# Designing a minibinder against a type II secretion system F family protein

Target, a type II secretion system F family protein from an Anaerolineales bacterium (possibly one domain of it): MKQISIQITDITARQMAALAEHWGLPQQRHNTAVVERAVATVHLLEVGYEDYQARLEALTTEPIPAGSASLPADVQAFEAQLPELLRILENGLRSGYSLVQALSMAASDLGEPAGPLTQSLVDQVSGGIPLPTALANWQSQLPSPDLDLLCATIRLQLITGGNLADKFSLLNQILGQRRRP

Starting design, a 69-residue minibinder: MDLLVRLIYSLLRDAFRNIRRTDFTPEQRRRLVRMLEASTDVMLRRGGHGGDPEARRALDEFIRRNAAQ

The predicted pose of the binder on its target:
Amino acid sequence: MKQISIQITDITARQMAALAEHWGLPQQRHNTAVVERAVATVHLLEVGYEDYQARLEALTTEPIPAGSASLPADVQAFEAQLPELLRILENGLRSGYSLVQALSMAASDLGEPAGPLTQSLVDQVSGGIPLPTALANWQSQLPSPDLDLLCATIRLQLITGGNLADKFSLLNQILGQRRRP
Amino acid sequence: MDLLVRLIYSLLRDAFRNIRRTDFTPEQRRRLVRMLEASTDVMLRRGGHGGDPEARRALDEFIRRNAAQ
């Protein structure tokens, strides 16, 4: 995590507060979340679009496992941790943390295999890898339709301007339905 | 309504609200719409609705209708 200090105008501060409200972020401790999301959105549209579209096209042609029982044991173990991962993400976002900060909290709180795998994602982004690219690497390590849904939800959040915590709550309900016989 | 389809609609509604309220360039808007279309397809396929042509058709029509505005 790189820390920087900058001075901003009163106009910019008001615009950041307005973005926080639009995005459903708390009015306190939202600066990092607002900046990271705004920069990620512009970067995606101006620099990362071609790579993003190529990844989506690859996902439409990849095989879809018949169900969780057909996945490797380590992928199954990761999928069992997804409900807790989603709860940590939801809670972090509702508290005003950025998505990357919430992922870092999940990496600290989760045991193997999810903790180290989530930490690898956080380390990539902290090292300057764009989030959509780091998500693709995560998906390559863990061929899981449930992870694919999570990553698609995150990628869409870069352009939705909505309450991502609400989306994670819905996603967690979806995953709960899929585990029932 | 299926929870997956509900999630996708929720994301799409938020996306088009943002698109209508933001001065994106025409190319940025086209890229956003294409990303919405591709992401919807991925979510349907990976969420177990890849064989549900009615859900796919309804979501495609929603995107087309809102992209024309």

## The site and the starting interface

Proteins of this family sit in the inner membrane as part of the machinery that many bacteria use to export folded proteins. The site was mostly helical, with a short loop at target E62 to P65. Greasy residues dominated it, among them L44, L45, L56, L59, L149, L156, I159, L170 and I174. Polar and charged groups lay between and around them, notably E46, Y49, Y52, E62, D148 and K167.

The binder met this surface with two helices. On helix 1, L3, L4, L7 and L11 lay along the target's K167 to Q177 stretch and neighboring greasy residues, while S10 and D14 both reached K167. On helix 2, R31 approached L45 and Y49, M35 and S39 sat near Y52, and V42, M43 and R46 covered the region around L56, L59 and D148.

No binding experiment was done: the structures and the effects on binding described here all come from computer models. Each mutant was compared with the best design so far, which at first was the starting design.

## The middle of helix 2, near Y52

The first edit was M35N. M35 packed against target L44, Y49, Y52 and I159, a mixed aromatic and aliphatic patch. The swap to a shorter, polar side chain was predicted to be harmless, leaving affinity about level. N35 kept its contact with Y52 and I159, gave up L44 and Y49, and formed a hydrogen bond to Q53. That new polar contact may have made up for the lost packing. The starting design remained the reference.

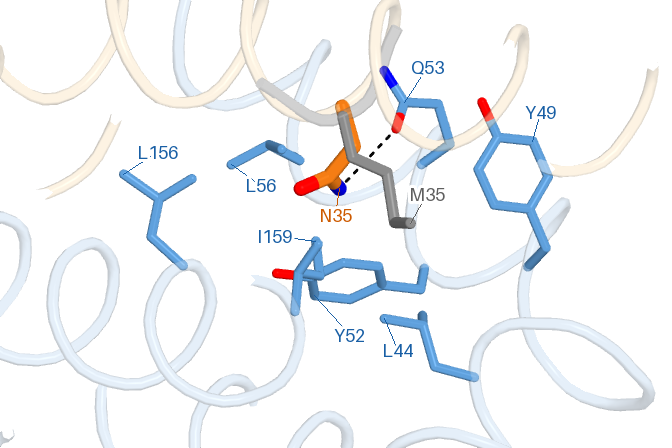
Close-up of M35N near target residues L44, Y49, Y52, Q53 and I159, with the old side chain in gray, the new one in orange and the target in blue. Each close-up shows one of several predicted models, with close polar atoms joined by dashes; the description keeps to bonds found in a majority of the models.

The next mutant carried S39V. S39 hydrogen-bonded to target Y52 and rested against L156. Predicted affinity fell. V39 still packed on L156 and added L56, but its side chain could not hydrogen-bond to Y52. Losing that bond is one possible cause, though the gain in greasy contact leaves the result only partly explained. S39 was kept.

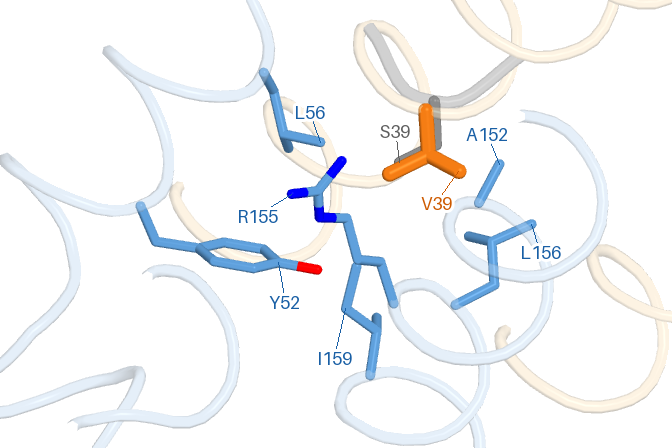
Close-up of S39V near target residues Y52, L56 and L156.

## The start of helix 2 and the K167 patch

R31L came next. The R31 side chain hydrogen-bonded to the backbone of target L45 and lay against Y49. This mutant was a far poorer predicted binder. L31 still packed on Y49, but the bond to L45 was gone, and a purely greasy side chain had no means of replacing it. That loss probably explains much of the drop, and the arginine stayed.

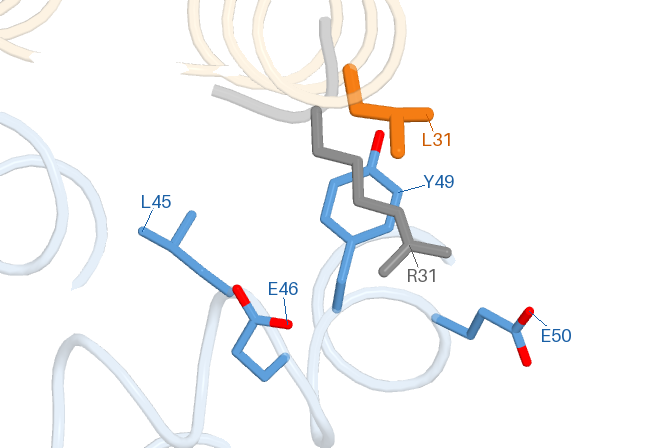
Close-up of R31L near target residues L45, E46, Y49 and E50.

On helix 1, S10A removed a hydroxyl that hydrogen-bonded to target K167. The model saw essentially no change in binding. A10 still packed against K167, and D14 still paired with the same lysine, so the serine's bond may have been partly redundant. The edit was not carried forward.

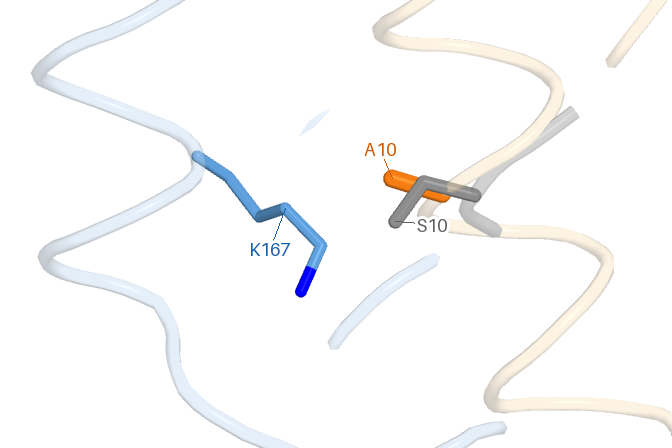
Close-up of S10A near target residue K167.

D14I was tried one turn further along. D14 formed a salt bridge with target K167 and packed against T160 and G162. The edit was predicted to be very harmful to binding. I14 kept only the packing on T160. It could neither pair with nor hydrogen-bond to K167, and the loss of that polar link is the likeliest reason. The starting design was still the best so far.

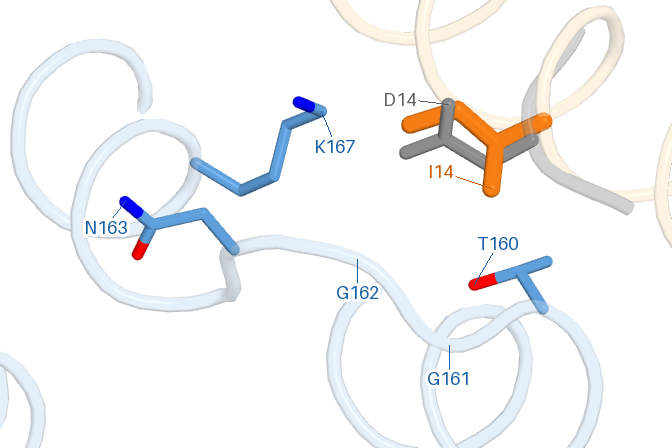
Close-up of D14I near target residues T160, G161, G162 and K167.

## From L45 and Y49 toward T60

R31S returned to the arginine that bonded to the backbone of target L45 and packed on Y49. It was predicted to impair binding, though less severely than R31L had. S31 stayed against Y49, and its own backbone hydrogen-bonded there, but the side-chain link to L45 was absent again. As with leucine, that missing link is a plausible cause. R31 was retained.

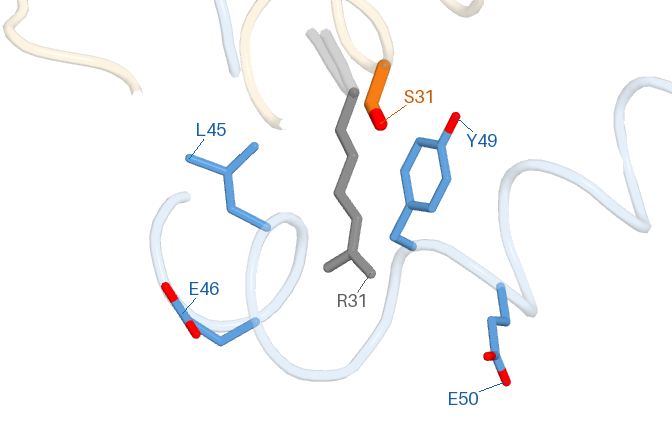
Close-up of R31S near target residues L45, E46, Y49 and E50.

D41R reversed a charge farther along helix 2, where D41 only grazed target T60. Predicted affinity held steady. R41 made the same marginal contact. Nearby, binder R45 gained packing on T61 and a hydrogen bond to the backbone of E62, while S39 lost its bond to Y52. A residue so lightly engaged probably had little influence, and D41 was kept.

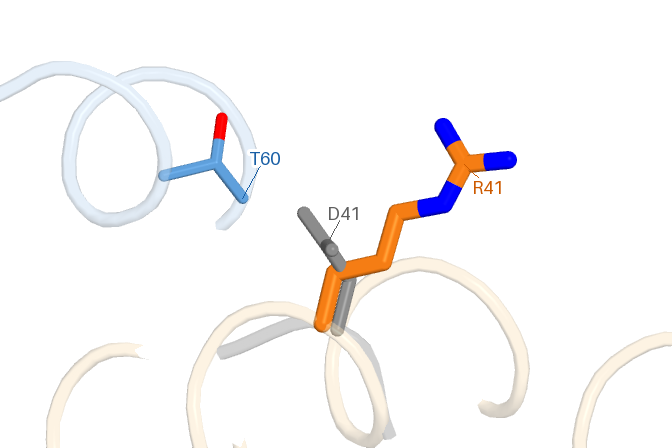
Close-up of D41R near target residue T60.

## The first turns of helix 1 and the outer positions

L4Q changed a leucine that packed on target I174. The mutant was a poorer predicted binder. Q4 made only slight contact with L149 and I174, and L7 lost its packing on L171. A polar side chain is a weak match for such greasy neighbors, which probably accounts for the decline. The leucine stayed in place.

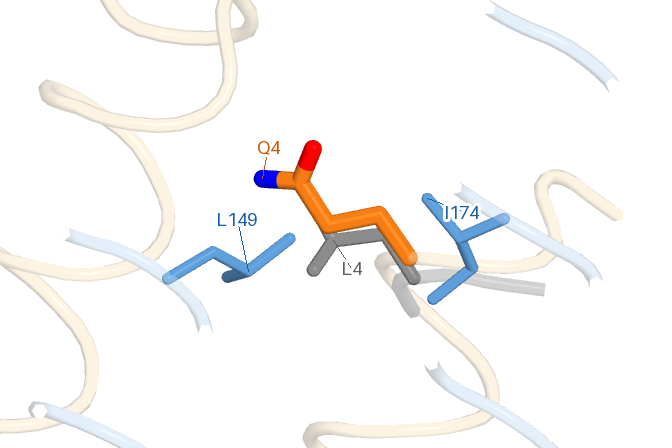
Close-up of L4Q near target residues L149 and I174.

R34K exchanged one positive side chain for another at a helix 2 position that brushed target Y49 and Q53. No meaningful shift in binding was predicted. K34 had the same faint contacts and the same charge, so a neutral result is unsurprising. The edit was set aside.

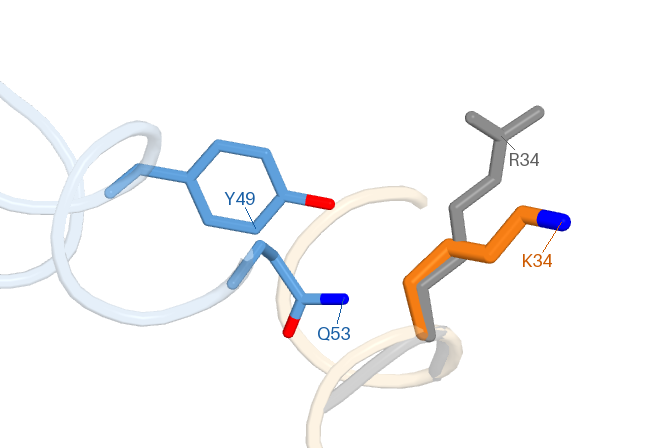
Close-up of R34K near target residues Y49 and Q53.

Q69R altered the last residue of the chain, which had no lasting contact with the target. This too was predicted to be harmless. R69 found no steady partner either, so the added positive charge had nothing evident to act on. The starting design continued as the reference.

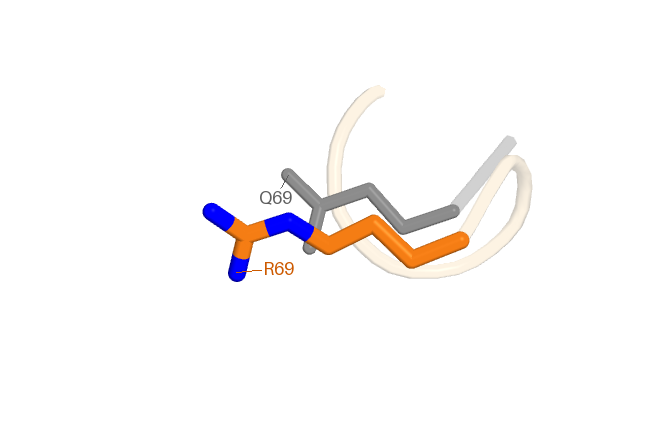
Close-up of Q69R, where no target residue is close enough to be drawn.

## Helix 2 against L56, L59 and L45

V42F enlarged a side chain that packed on target L56 and L59. It was predicted to improve binding. F42 kept both leucines and also reached T60, D148 and A152. Some contacts elsewhere disappeared, including the salt bridge between binder R46 and target E62, yet the balance was still favorable. The larger aromatic ring probably covered more of this mostly greasy patch. V42F was carried forward, and the design containing it became the best so far.

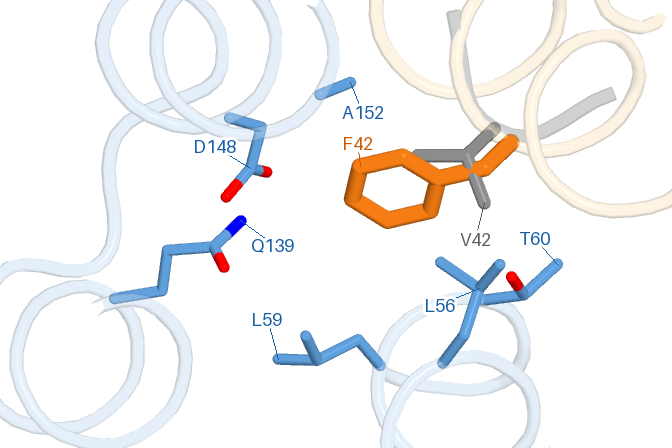
Close-up of V42F near target residues L56, L59, T60, D148 and A152.

With F42 in place, L32V trimmed a leucine that packed on target L45 and I159. The predicted effect was negligible. V32 held on to L45 but no longer packed on I159. Both side chains are greasy, and the remaining contact was apparently enough. L32 was kept.

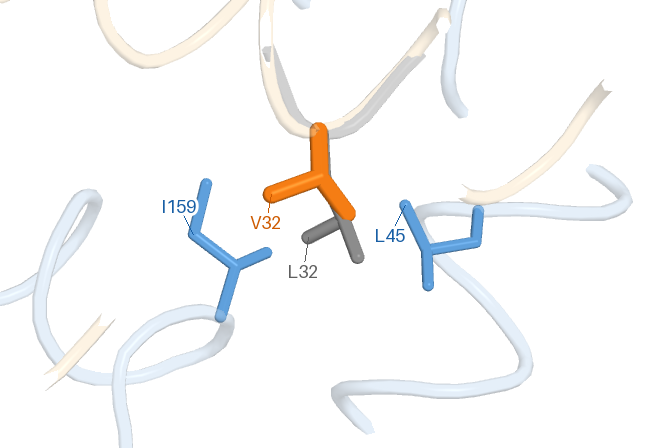
Close-up of L32V near target residues L45 and I159.

## The T160 side of helix 1, and Y49 again

A15S added a hydroxyl to a small residue packed against target T160. Binding was predicted to stay about the same. S15 packed on T160 just as the alanine had, without any new hydrogen bond. One small side chain had replaced another, which fits the flat result. The V42F design remained the best so far.

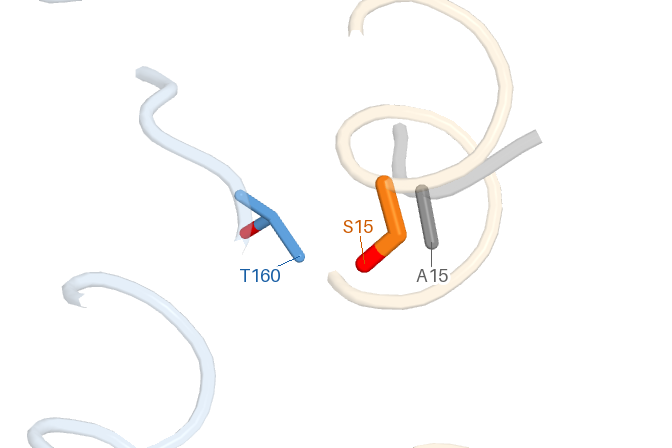
Close-up of A15S near target residue T160.

R34K was then repeated beside F42. R34 still only skimmed target Y49 and Q53. Once more the edit was predicted to be neutral. K34 kept the same light contacts and the same charge, so the larger residue at 42 did not appear to make this position more sensitive. R34 stayed.

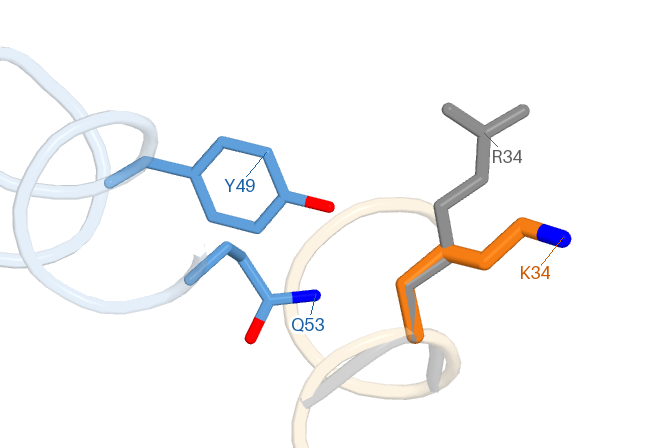
Close-up of R34K, repeated in the V42F design, near target residues Y49 and Q53.

R31E put a negative charge where R31 hydrogen-bonded to the backbone of target L45 and packed on Y49. Predicted affinity fell. E31 kept the packing on Y49 but lost the bond to L45, as the leucine and serine versions had. Binder Q28 also lost its packing on E46, and R46 its bond to the backbone of E62. The missing L45 link is the most consistent explanation across the three replacements. R31 was kept.

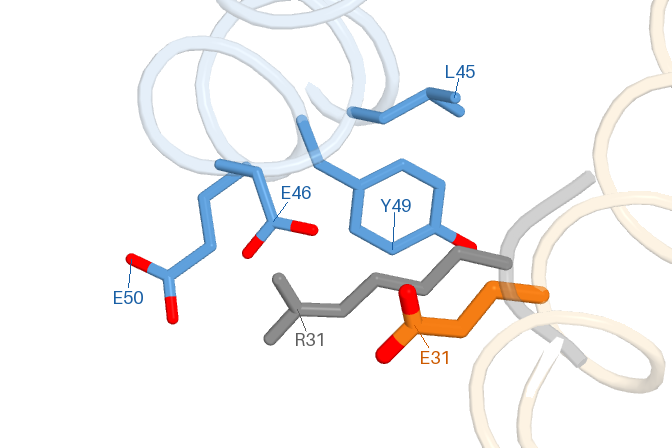
Close-up of R31E near target residues L45, E46, Y49 and E50.

## K167 once more, and the loop after helix 2

D14S, made in the V42F design, replaced the aspartate that formed a salt bridge with target K167 and packed on G162. The mutant was a better predicted binder. S14 hydrogen-bonded to K167 and packed on T160. Elsewhere, binder R21 gained packing on target H22 and a hydrogen bond to its backbone, while L11 lost contact with T153 and S39 its bond to Y52. Keeping a polar link to K167 probably mattered, but the contacts do not show clearly why serine outdid aspartate. D14S joined V42F in the best design so far.

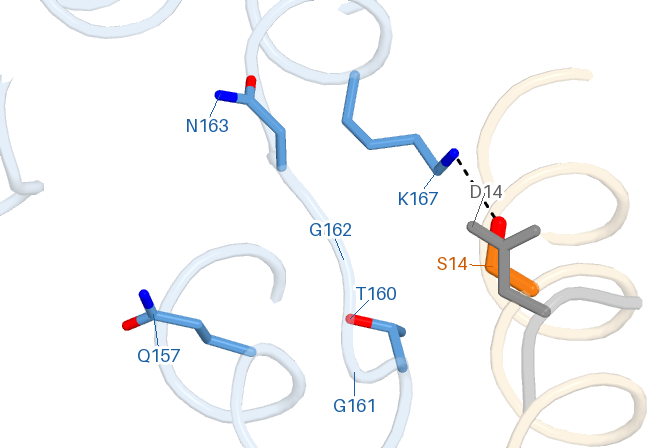
Close-up of D14S near target residues T160, G162 and K167.

H49L changed a loop residue with no steady target contact. It was predicted to be harmful. L49 made no steady contact either, although binder T22 lost a hydrogen bond to target H22. That distant change may have contributed, but the contacts do not really explain the drop. H49 was kept.

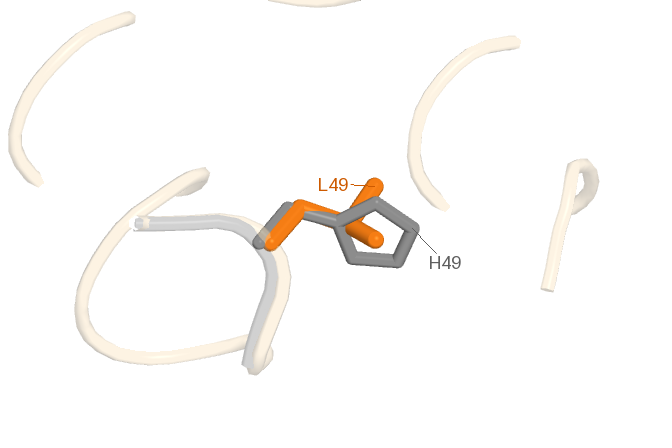
Close-up of H49L, where no target residue is close enough to be drawn.

## The final complex

The best design overall carried V42F + D14S, and it was predicted to bind far better than the starting design. Final design: MDLLVRLIYSLLRSAFRNIRRTDFTPEQRRRLVRMLEASTDFMLRRGGHGGDPEARRALDEFIRRNAAQ

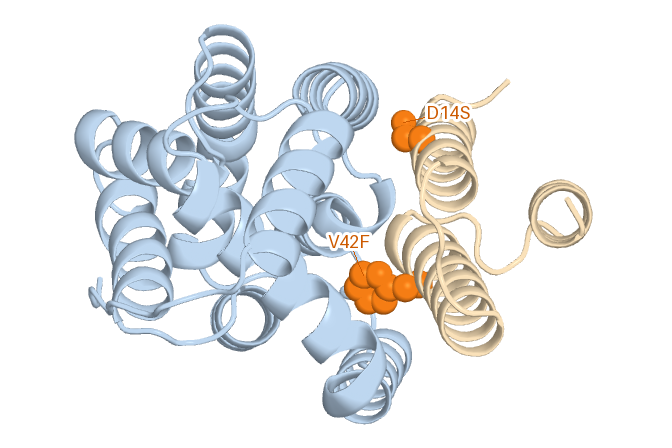
The whole final complex, with the target in pale blue, the binder in pale orange, and the side chains changed by V42F and D14S as orange spheres.

## What this target wants from a binder

The predictions favored a greasy core framed by a few well-placed polar contacts. On helix 1, position 4 faced target L149 and I174 and called for a greasy side chain: leucine was preferred to glutamine. L3, L7 and L11 occupied similar ground, but were never varied. On helix 2, position 42 favored a large aromatic side chain, with phenylalanine covering more of the L56, L59 and A152 region than valine did.

Position 14 favored a small polar residue able to hydrogen-bond to K167. Serine was predicted to be better than aspartate, while isoleucine was strongly disfavored, although serine was tested only beside F42 and isoleucine only beside V42. A full salt bridge therefore did not seem essential. The separate bond from S10 appeared dispensable while D14 was present.

Position 31 favored arginine, whose side chain hydrogen-bonded to the backbone of L45. Leucine, serine and glutamate all lost that bond and all were predicted to be worse, even though each still packed on Y49. Serine was also preferred to valine at position 39, but its bond to Y52 came and went in mutants that were predicted to be no worse, so that bond alone is not a secure explanation.

Positions 10, 15, 32, 34, 35, 41 and 69 tolerated the edits tried there, which makes them reasonable places to adjust other properties of the binder. H49 is best left alone for now, for reasons the contacts do not reveal. Above all, the predictions advise against placing a polar side chain against L149 and I174, or a purely greasy one where the binder must reach K167 or the backbone of L45.